Edits to a minibinder against Acinetobacter OmpA

The target is the cell envelope biogenesis protein OmpA from an unclassified Acinetobacter.

Target sequence: MKYSLIASLCIALTLAACTTTKMQSTNGVQDLDQKILIELKQGLPLYFNHNSRQIDVRYEPYLTAASKILAQNKSFILQVDGHTDNRGSIAANQKVSLERANAVRNELVMQYNVDPKQISTQGYGPNQPIADNTTEEGRALNRRVNLTLKIQ

Starting binder sequence: NLIKKLINEQIMNFIKTFVNVLREKGGLEGMSAEKVEEEQQRLFKIVQEFLRKKDKEKAEKDFLEVLKEYGLTGFESQVSNFLDLMEKEFPDYP

This is the structural model for those sequences.
């Protein structure tokens, strides 16, 4: 039970490395926010599993950045467009695509305190594919929500 | 009336989700199930009246007062945005 000195040194080195990374990441965070802004202007895709409305935690930095941009620019609108692959009925996919868009909006409002007047949602079902629906790889790309920042 | 029941269940689910988010942010836990249900029913009536009368100022005040009675303060903008979301989701509430 006497590894506390070694564990303390490892913890201290880990904390020092995290501190150094945090200082360097401060400038990297500004660069990441600008990169995210560029991606939002172009249309940022969030990908979903089949019939899922769960937003992957890896998208949290993007949602955080979007919320900051919207808070600083009250005239900006975030357009949230839901999409599905082609499996299932058109009616079911229209419902799922809108539910995905609304889930993203509801998370932005409830978790990130975004004003819902700055968010517009629409569901397109399977009608706007960006990839081949005959392959699983293409269907995975079609199961998405696009976040597009509208400055007007 | 099945449609009205489904709409009201949907509103209640929004309230449960919203309050859970606020409690997580505020670090509050440990309310009894009876108190949780009491809070939810009071908030449901406030949202219902808001959707009918569209008096947002009264609804905000009443909603914040119930939250305060159950230990949640400092969420004025969140409540304002939540009520706007409810109005957007249920524009024709009977």
């Amino acid at each position: 039970m006497k590894y506390s000195l070694i564990a303390s040194l490892c913890i201290a080195l880990t904390l020092a490395a995290c501190t150094t990374t945090k200082m360097q990441s401060t400038n990297g965070v500004q660069d990441l926010d600008q990169k995210i802004l560029i991606e939002l202007k172009q249309g940022l895709p969030l990908y979903f599993n089949h019939n899922s409305r769960q937003i992957d935690v890896r998208y949290e930095p993007y949602l955080t950045a979007a919320s900051k941009i919207l808070a600083q620019n009250k005239s900006f609108i975030l357009q949230v467009d839901g999409h599905t692959d082609n499996r299932g009925s058109i009616a079911a996919n229209q419902k799922v695509s809108l539910e995905r868009a609304n889930a993203v909006r509801n998370e932005l409002v409830m978790q990130y305190n975004v004003d819902p007047k700055q968010i517009s949602t629409q569901g397109y079902g399977p009608n706007q594919p960006i990839a081949d629906n005959t392959t699983e790889e293409g269907r995975a790309l079609n199961r998405r929500v696009n976040l597009t920042l509208k400055i007007q | 009336n099945l449609i009205k029941k489904l709409i009201n269940e949907q509103i209640m689910n929004f309230i449960k989700t919203f309050v859970n988010v606020l409690r997580e942010k505020g670090g509050l836990e440990g309310m009894s199930a009876e108190k949780v249900e009491e809070e939810q029913q009071r908030l449901f009536k406030i949202v219902q009246e808001f959707l009918r009368k569209k008096d947002k100022e009264k609804a905000e005040k009443d909603f914040l007062e119930v939250l305060k009675e159950y230990g949640l303060t400092g969420f004025e903008s969140q409540v304002s945005n939540f009520l706007d979301l409810m109005e957007k989701e249920f524009p024709d509430y009977p």

All structures and binding outcomes here are computed predictions, with no affinity measurements behind them.

The first mutant combines Q78R and E87A, and predicted affinity rises sharply. Binder Gln78, in helix 4, lies against target Asn113. The longer arginine keeps that contact and adds a hydrogen bond to the backbone of target Met110. Binder Asn81 also gains contact with target Asp115, while binder Lys25 loses its bond to the target Gln111 backbone. Position 87 has no lasting contact before or after, so arginine is the likelier contributor, although neither edit is tested alone. This mutant becomes the running best.

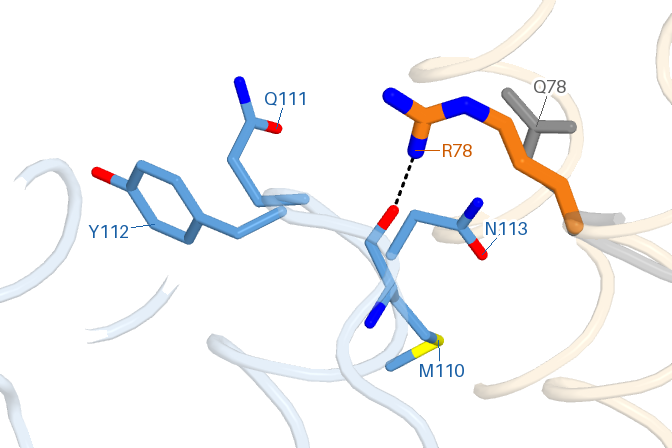
Q78R beside target Met110 to Asn113, with the old side chain gray, the new one orange and target residues blue. Only one of the repeated predictions is pictured each time, with dashes for its possible hydrogen bonds; a bond that most other predictions lack is treated as absent in the text.

With F14Y and V21N, predicted binding is much weaker. In helix 1 of the running best, Phe14 rests on target Asn106 and Met110, and Val21 on target Gln111. The mutant cannot be placed reliably on the target. Both edits add polarity, which may spoil this packing, and neither is kept.

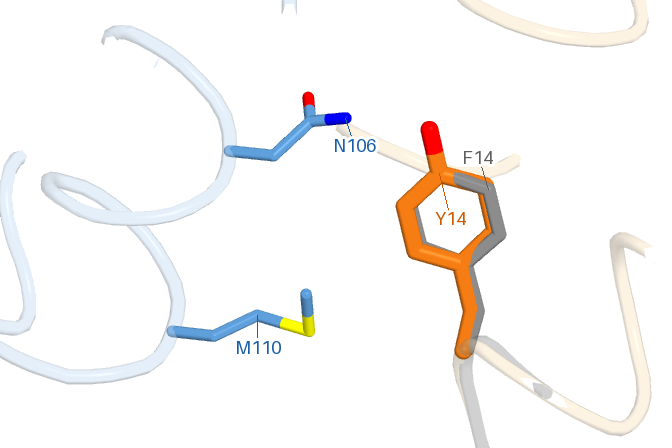
F14Y laid onto the earlier pose, near target Asn106 and Met110.

The pair S77A and D84N is predicted to diminish binding greatly. Binder Ser77 hydrogen-bonds to target Asn113, while binder Asp84 touches target Pro116 and forms a salt bridge with Lys117, despite the nearby negative charge of Asp115. No dependable pose remains. Losing the hydroxyl, the charge or both could be responsible, and the pair is dropped.

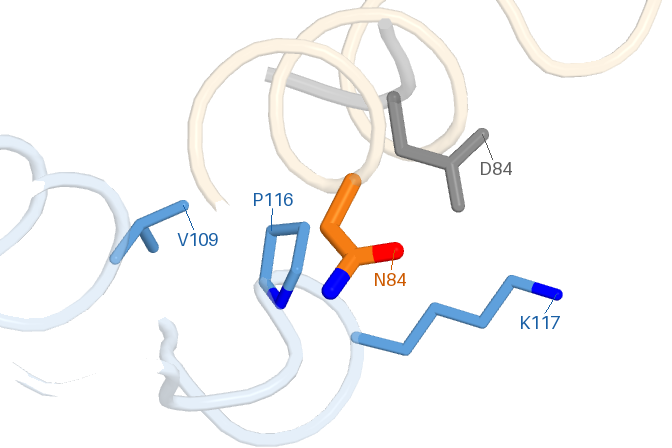
D84N with target Val109, Pro116 and Lys117.

When D84Y accompanies E89L, predicted affinity falls steeply. Neither new side chain can keep the original salt bridge, from binder Asp84 to target Lys117 or from binder Glu89 to target Arg105. The binder adopts another pose, in which Tyr84 hydrogen-bonds to target Asp56 and leans on Arg58, while Leu89 has no stable partner. These contacts apparently do not replace those lost, so the running best stands.

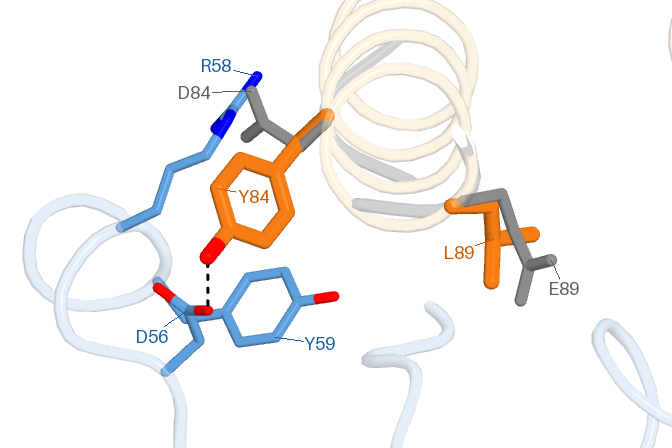
D84Y and E89L, with the old binder laid onto the new pose near target Asp56, Arg58 and Tyr59.

The modelled interaction gets far weaker with I7F and R78H. Binder position 7 stays out of contact. His78 no longer meets target Met110 and Asn113, and in a changed pose it hydrogen-bonds to target Glu39 and the Gly43 backbone and touches Leu44 and Pro45. Histidine may suit the original site poorly, or the bulkier Phe7 may disturb the binder's fold. Both edits are discarded.

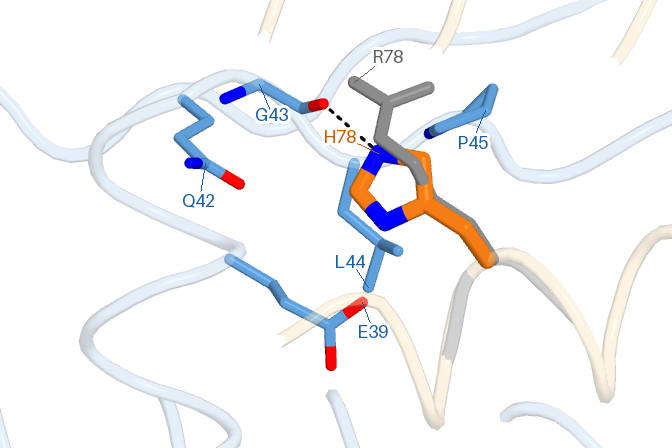
R78H, with the old binder laid onto the new pose near target Glu39 and Gln42 to Pro45.

For F18A with E89R, predicted binding is greatly reduced, and no pose is trustworthy. Alanine removes the binder ring that covers target Met110, and arginine puts a positive charge where binder Glu89 pairs with target Arg105. Either change could account for the loss, and neither is carried forward.

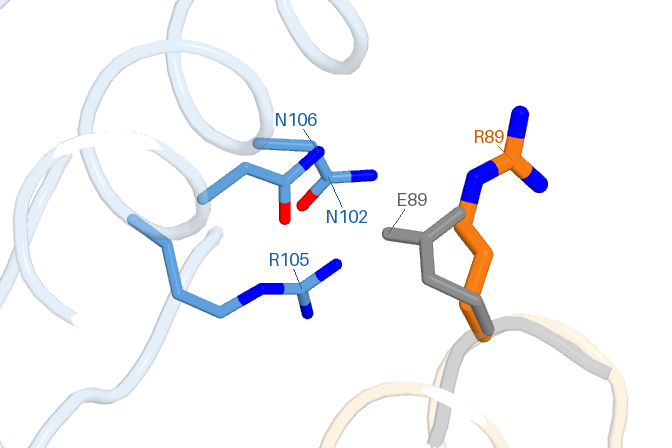
E89R laid onto the earlier pose, facing target Asn102, Arg105 and Asn106.

Combining D84Y with L85H makes predicted binding much weaker. Binder Leu85 sits against the target helix at Arg105, Asn106, Val109 and Met110, a partly greasy surface that probably suits leucine better than polar histidine. Tyr84 also gives up the charge that pairs with target Lys117. The mutant's position is uncertain, and it is set aside.

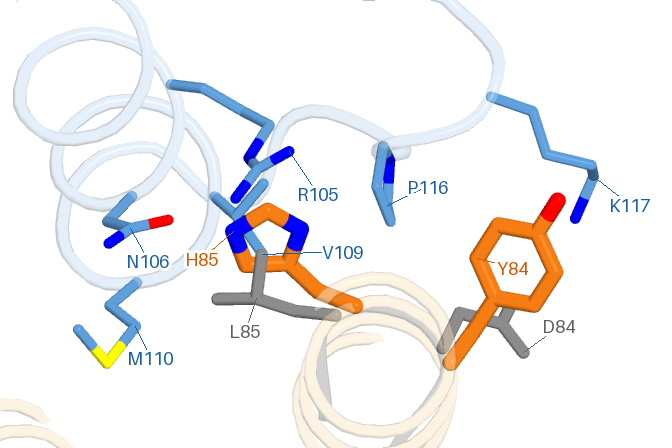
L85H and D84Y laid onto the earlier pose, near target Arg105, Val109, Met110, Pro116 and Lys117.

V21R alone causes a large fall in predicted affinity. Binder Val21 packs against target Gln111, whereas the arginine mutant settles into no clear pose. Together with the earlier asparagine mutant, this suggests a preference for a compact nonpolar side chain. Valine stays.

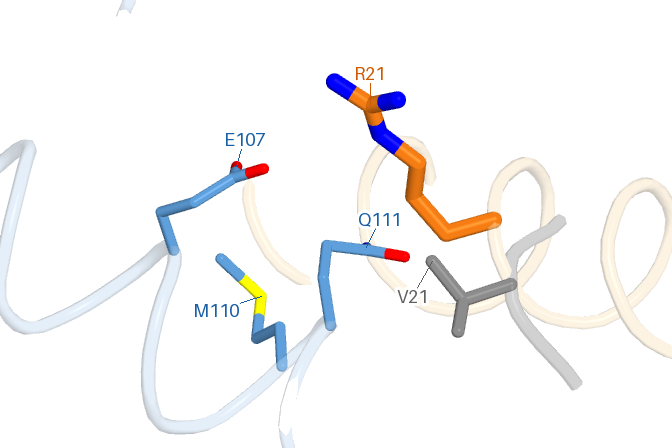
V21R near target Glu107, Met110 and Gln111.

The edit N81Q is predicted to diminish binding severely. Binder Asn81 hydrogen-bonds to both the side chain and the backbone of target Asn113, and touches Asp115 and Pro116 in the same loop. Glutamine offers the same amide on a side chain one carbon longer, yet gives no reliable pose. Exact reach seems to matter, and asparagine is retained.

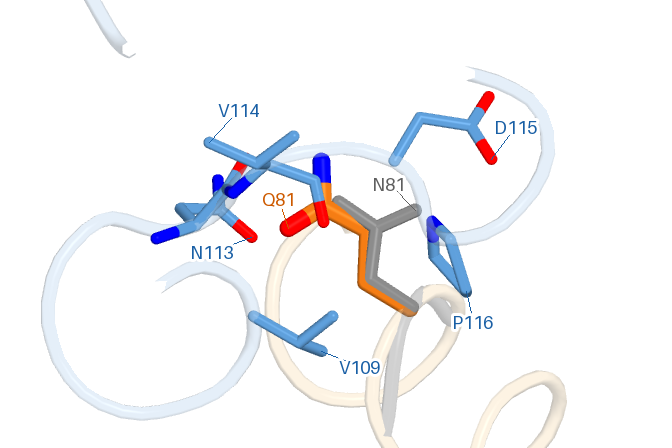
N81Q laid onto the earlier pose, beside target Val109 and Asn113 to Pro116.

With K25E and N81A, the modelled interaction gets much weaker, leaving no credible pose. Binder Lys25 only grazes target Gln111, whereas Ala81 lacks the amide that bonds to target Asn113. The alanine is thus the stronger suspect, though the charge reversal may contribute. The running best is unaltered.

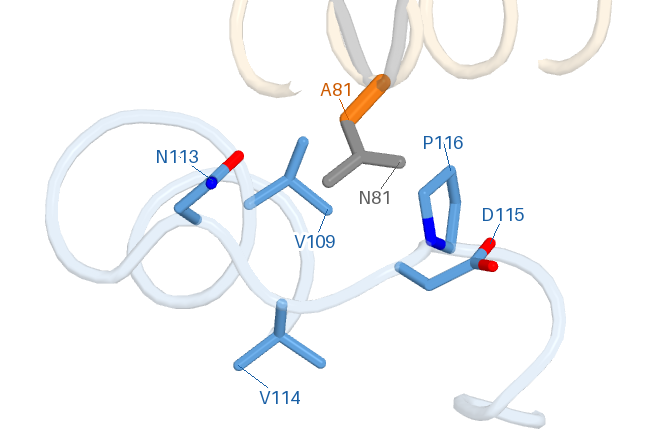
N81A laid onto the earlier pose, with target Val109 and Asn113 to Pro116.

G30D is predicted to boost binding. Position 30 lies in a binder loop and makes no sustained target contact as either glycine or aspartate. Elsewhere, binder Lys88 gains packing against target Pro116, but the contacts do not show how the edit helps. This mutant becomes the running best.

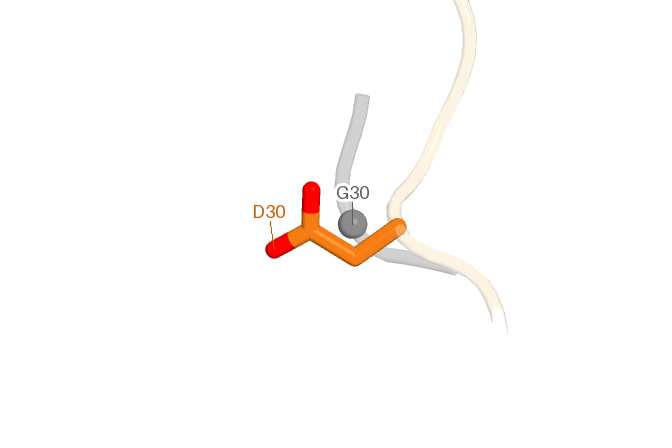
G30D, with no target residue close enough to be drawn.

R78K together with N81R lowers predicted affinity sharply, and the binder cannot be positioned with confidence. Lysine keeps the charge of binder Arg78 but has fewer hydrogen-bond donors to offer the target backbone at Met110. Arginine is much longer than binder Asn81 and probably cannot reproduce its close fit to target Asn113. Neither edit is adopted.

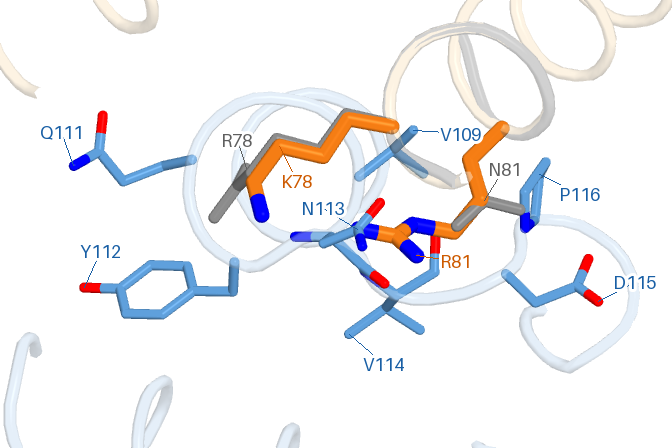
N81R and R78K laid onto the earlier pose, near target Val109 and Gln111 to Pro116.

Under the single edit E89Q, predicted binding is far weaker, with no convincing pose. Glutamine has nearly the shape of binder Glu89 but lacks the charge for a salt bridge with target Arg105. That charge therefore appears important, consistent with the leucine and arginine mutants. Glutamate remains.

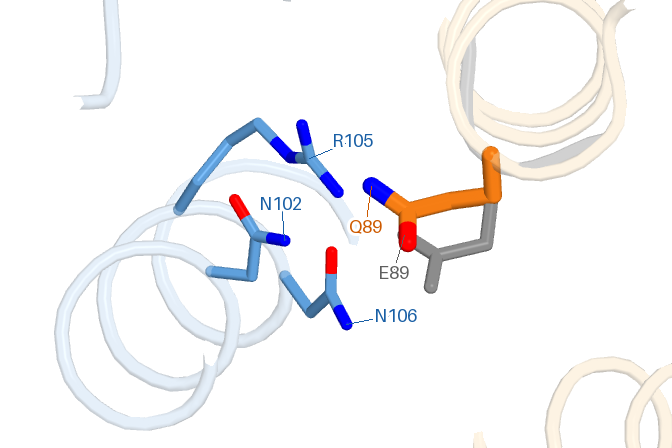
E89Q laid onto the earlier pose, opposite target Asn102, Arg105 and Asn106.

With R78K and K88T, predicted binding is essentially unchanged. Binder Lys78 still lies against target Asn113 but lacks arginine's bond to the Met110 backbone. Binder Thr88 gives up lysine's contact with target Pro116 and just brushes Arg105. Unless the edits offset each other, neither lost contact is essential, which points to N81R as the main problem in the earlier Lys78 mutant. The running best stays as it is.

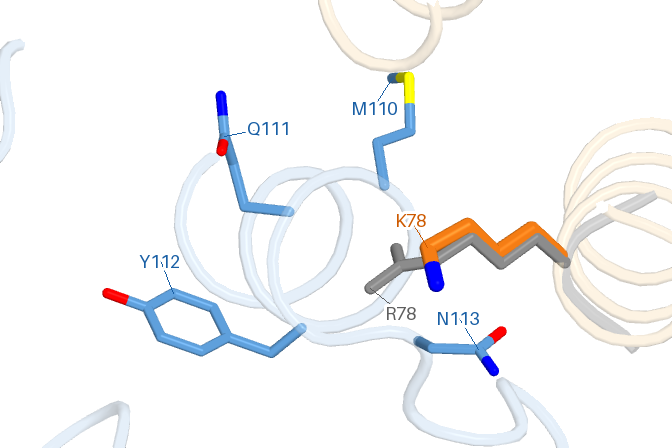
R78K beside target Met110 to Asn113.

For F14M with K88I, predicted binding is improved. Binder Met14 touches target Asn106 and Met110 more lightly than phenylalanine does. Binder Ile88 keeps the contact with target Pro116, and binder Leu85 now packs against that proline too. A nonpolar side chain at 88 plausibly suits the proline ring and removes a positive charge near target Arg105, but the edits' effects cannot be separated. Both are kept.

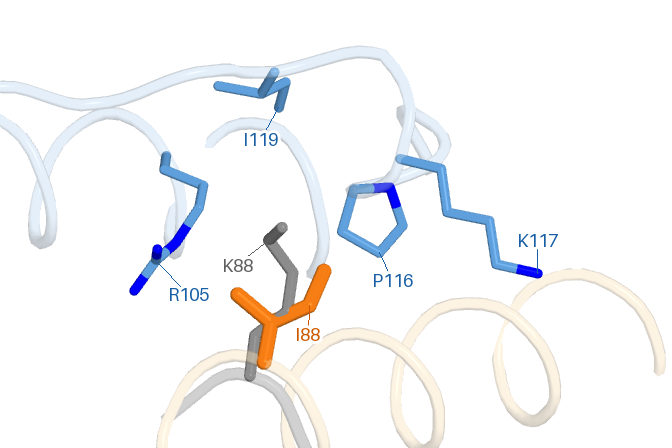
K88I near target Arg105, Pro116, Lys117 and Ile119.

This mutant is the best overall, carrying F14M, G30D, Q78R, E87A and K88I. Its interface is modelled with confidence, and its predicted binding is much stronger than that of the starting binder.

Final binder sequence: NLIKKLINEQIMNMIKTFVNVLREKGGLEDMSAEKVEEEQQRLFKIVQEFLRKKDKEKAEKDFLEVLKEYGLTGFESRVSNFLDLMAIEFPDYP

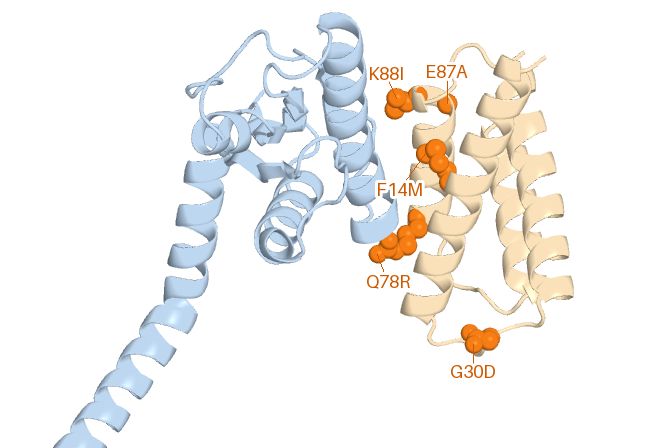
The final complex, with the target pale blue, the binder pale orange and side chains that differ from the start as orange spheres.

The predictions favor a binder that covers the target helix from Arg105 to Gln111 and the following loop from Asn113 to Lys117. Single edits give the clearest support to three binder residues: Asn81 for hydrogen bonds to target Asn113, negatively charged Glu89 opposite target Arg105, and compact, nonpolar Val21 against target Gln111. Paired edits suggest keeping Ser77 by target Asn113, Asp84 by target Lys117, Phe18 on target Met110 and Leu85 on target Val109 and Pro116. Binder position 78 appears to suit a long, positive side chain, with arginine reaching the target backbone. Ile88 fits beside target Pro116, position 14 tolerates methionine, and Asp30 is favored for reasons the contacts leave unclear. The predictions argue against changing the length of residue 81, removing either salt bridge, or putting polar side chains at positions 21 and 85.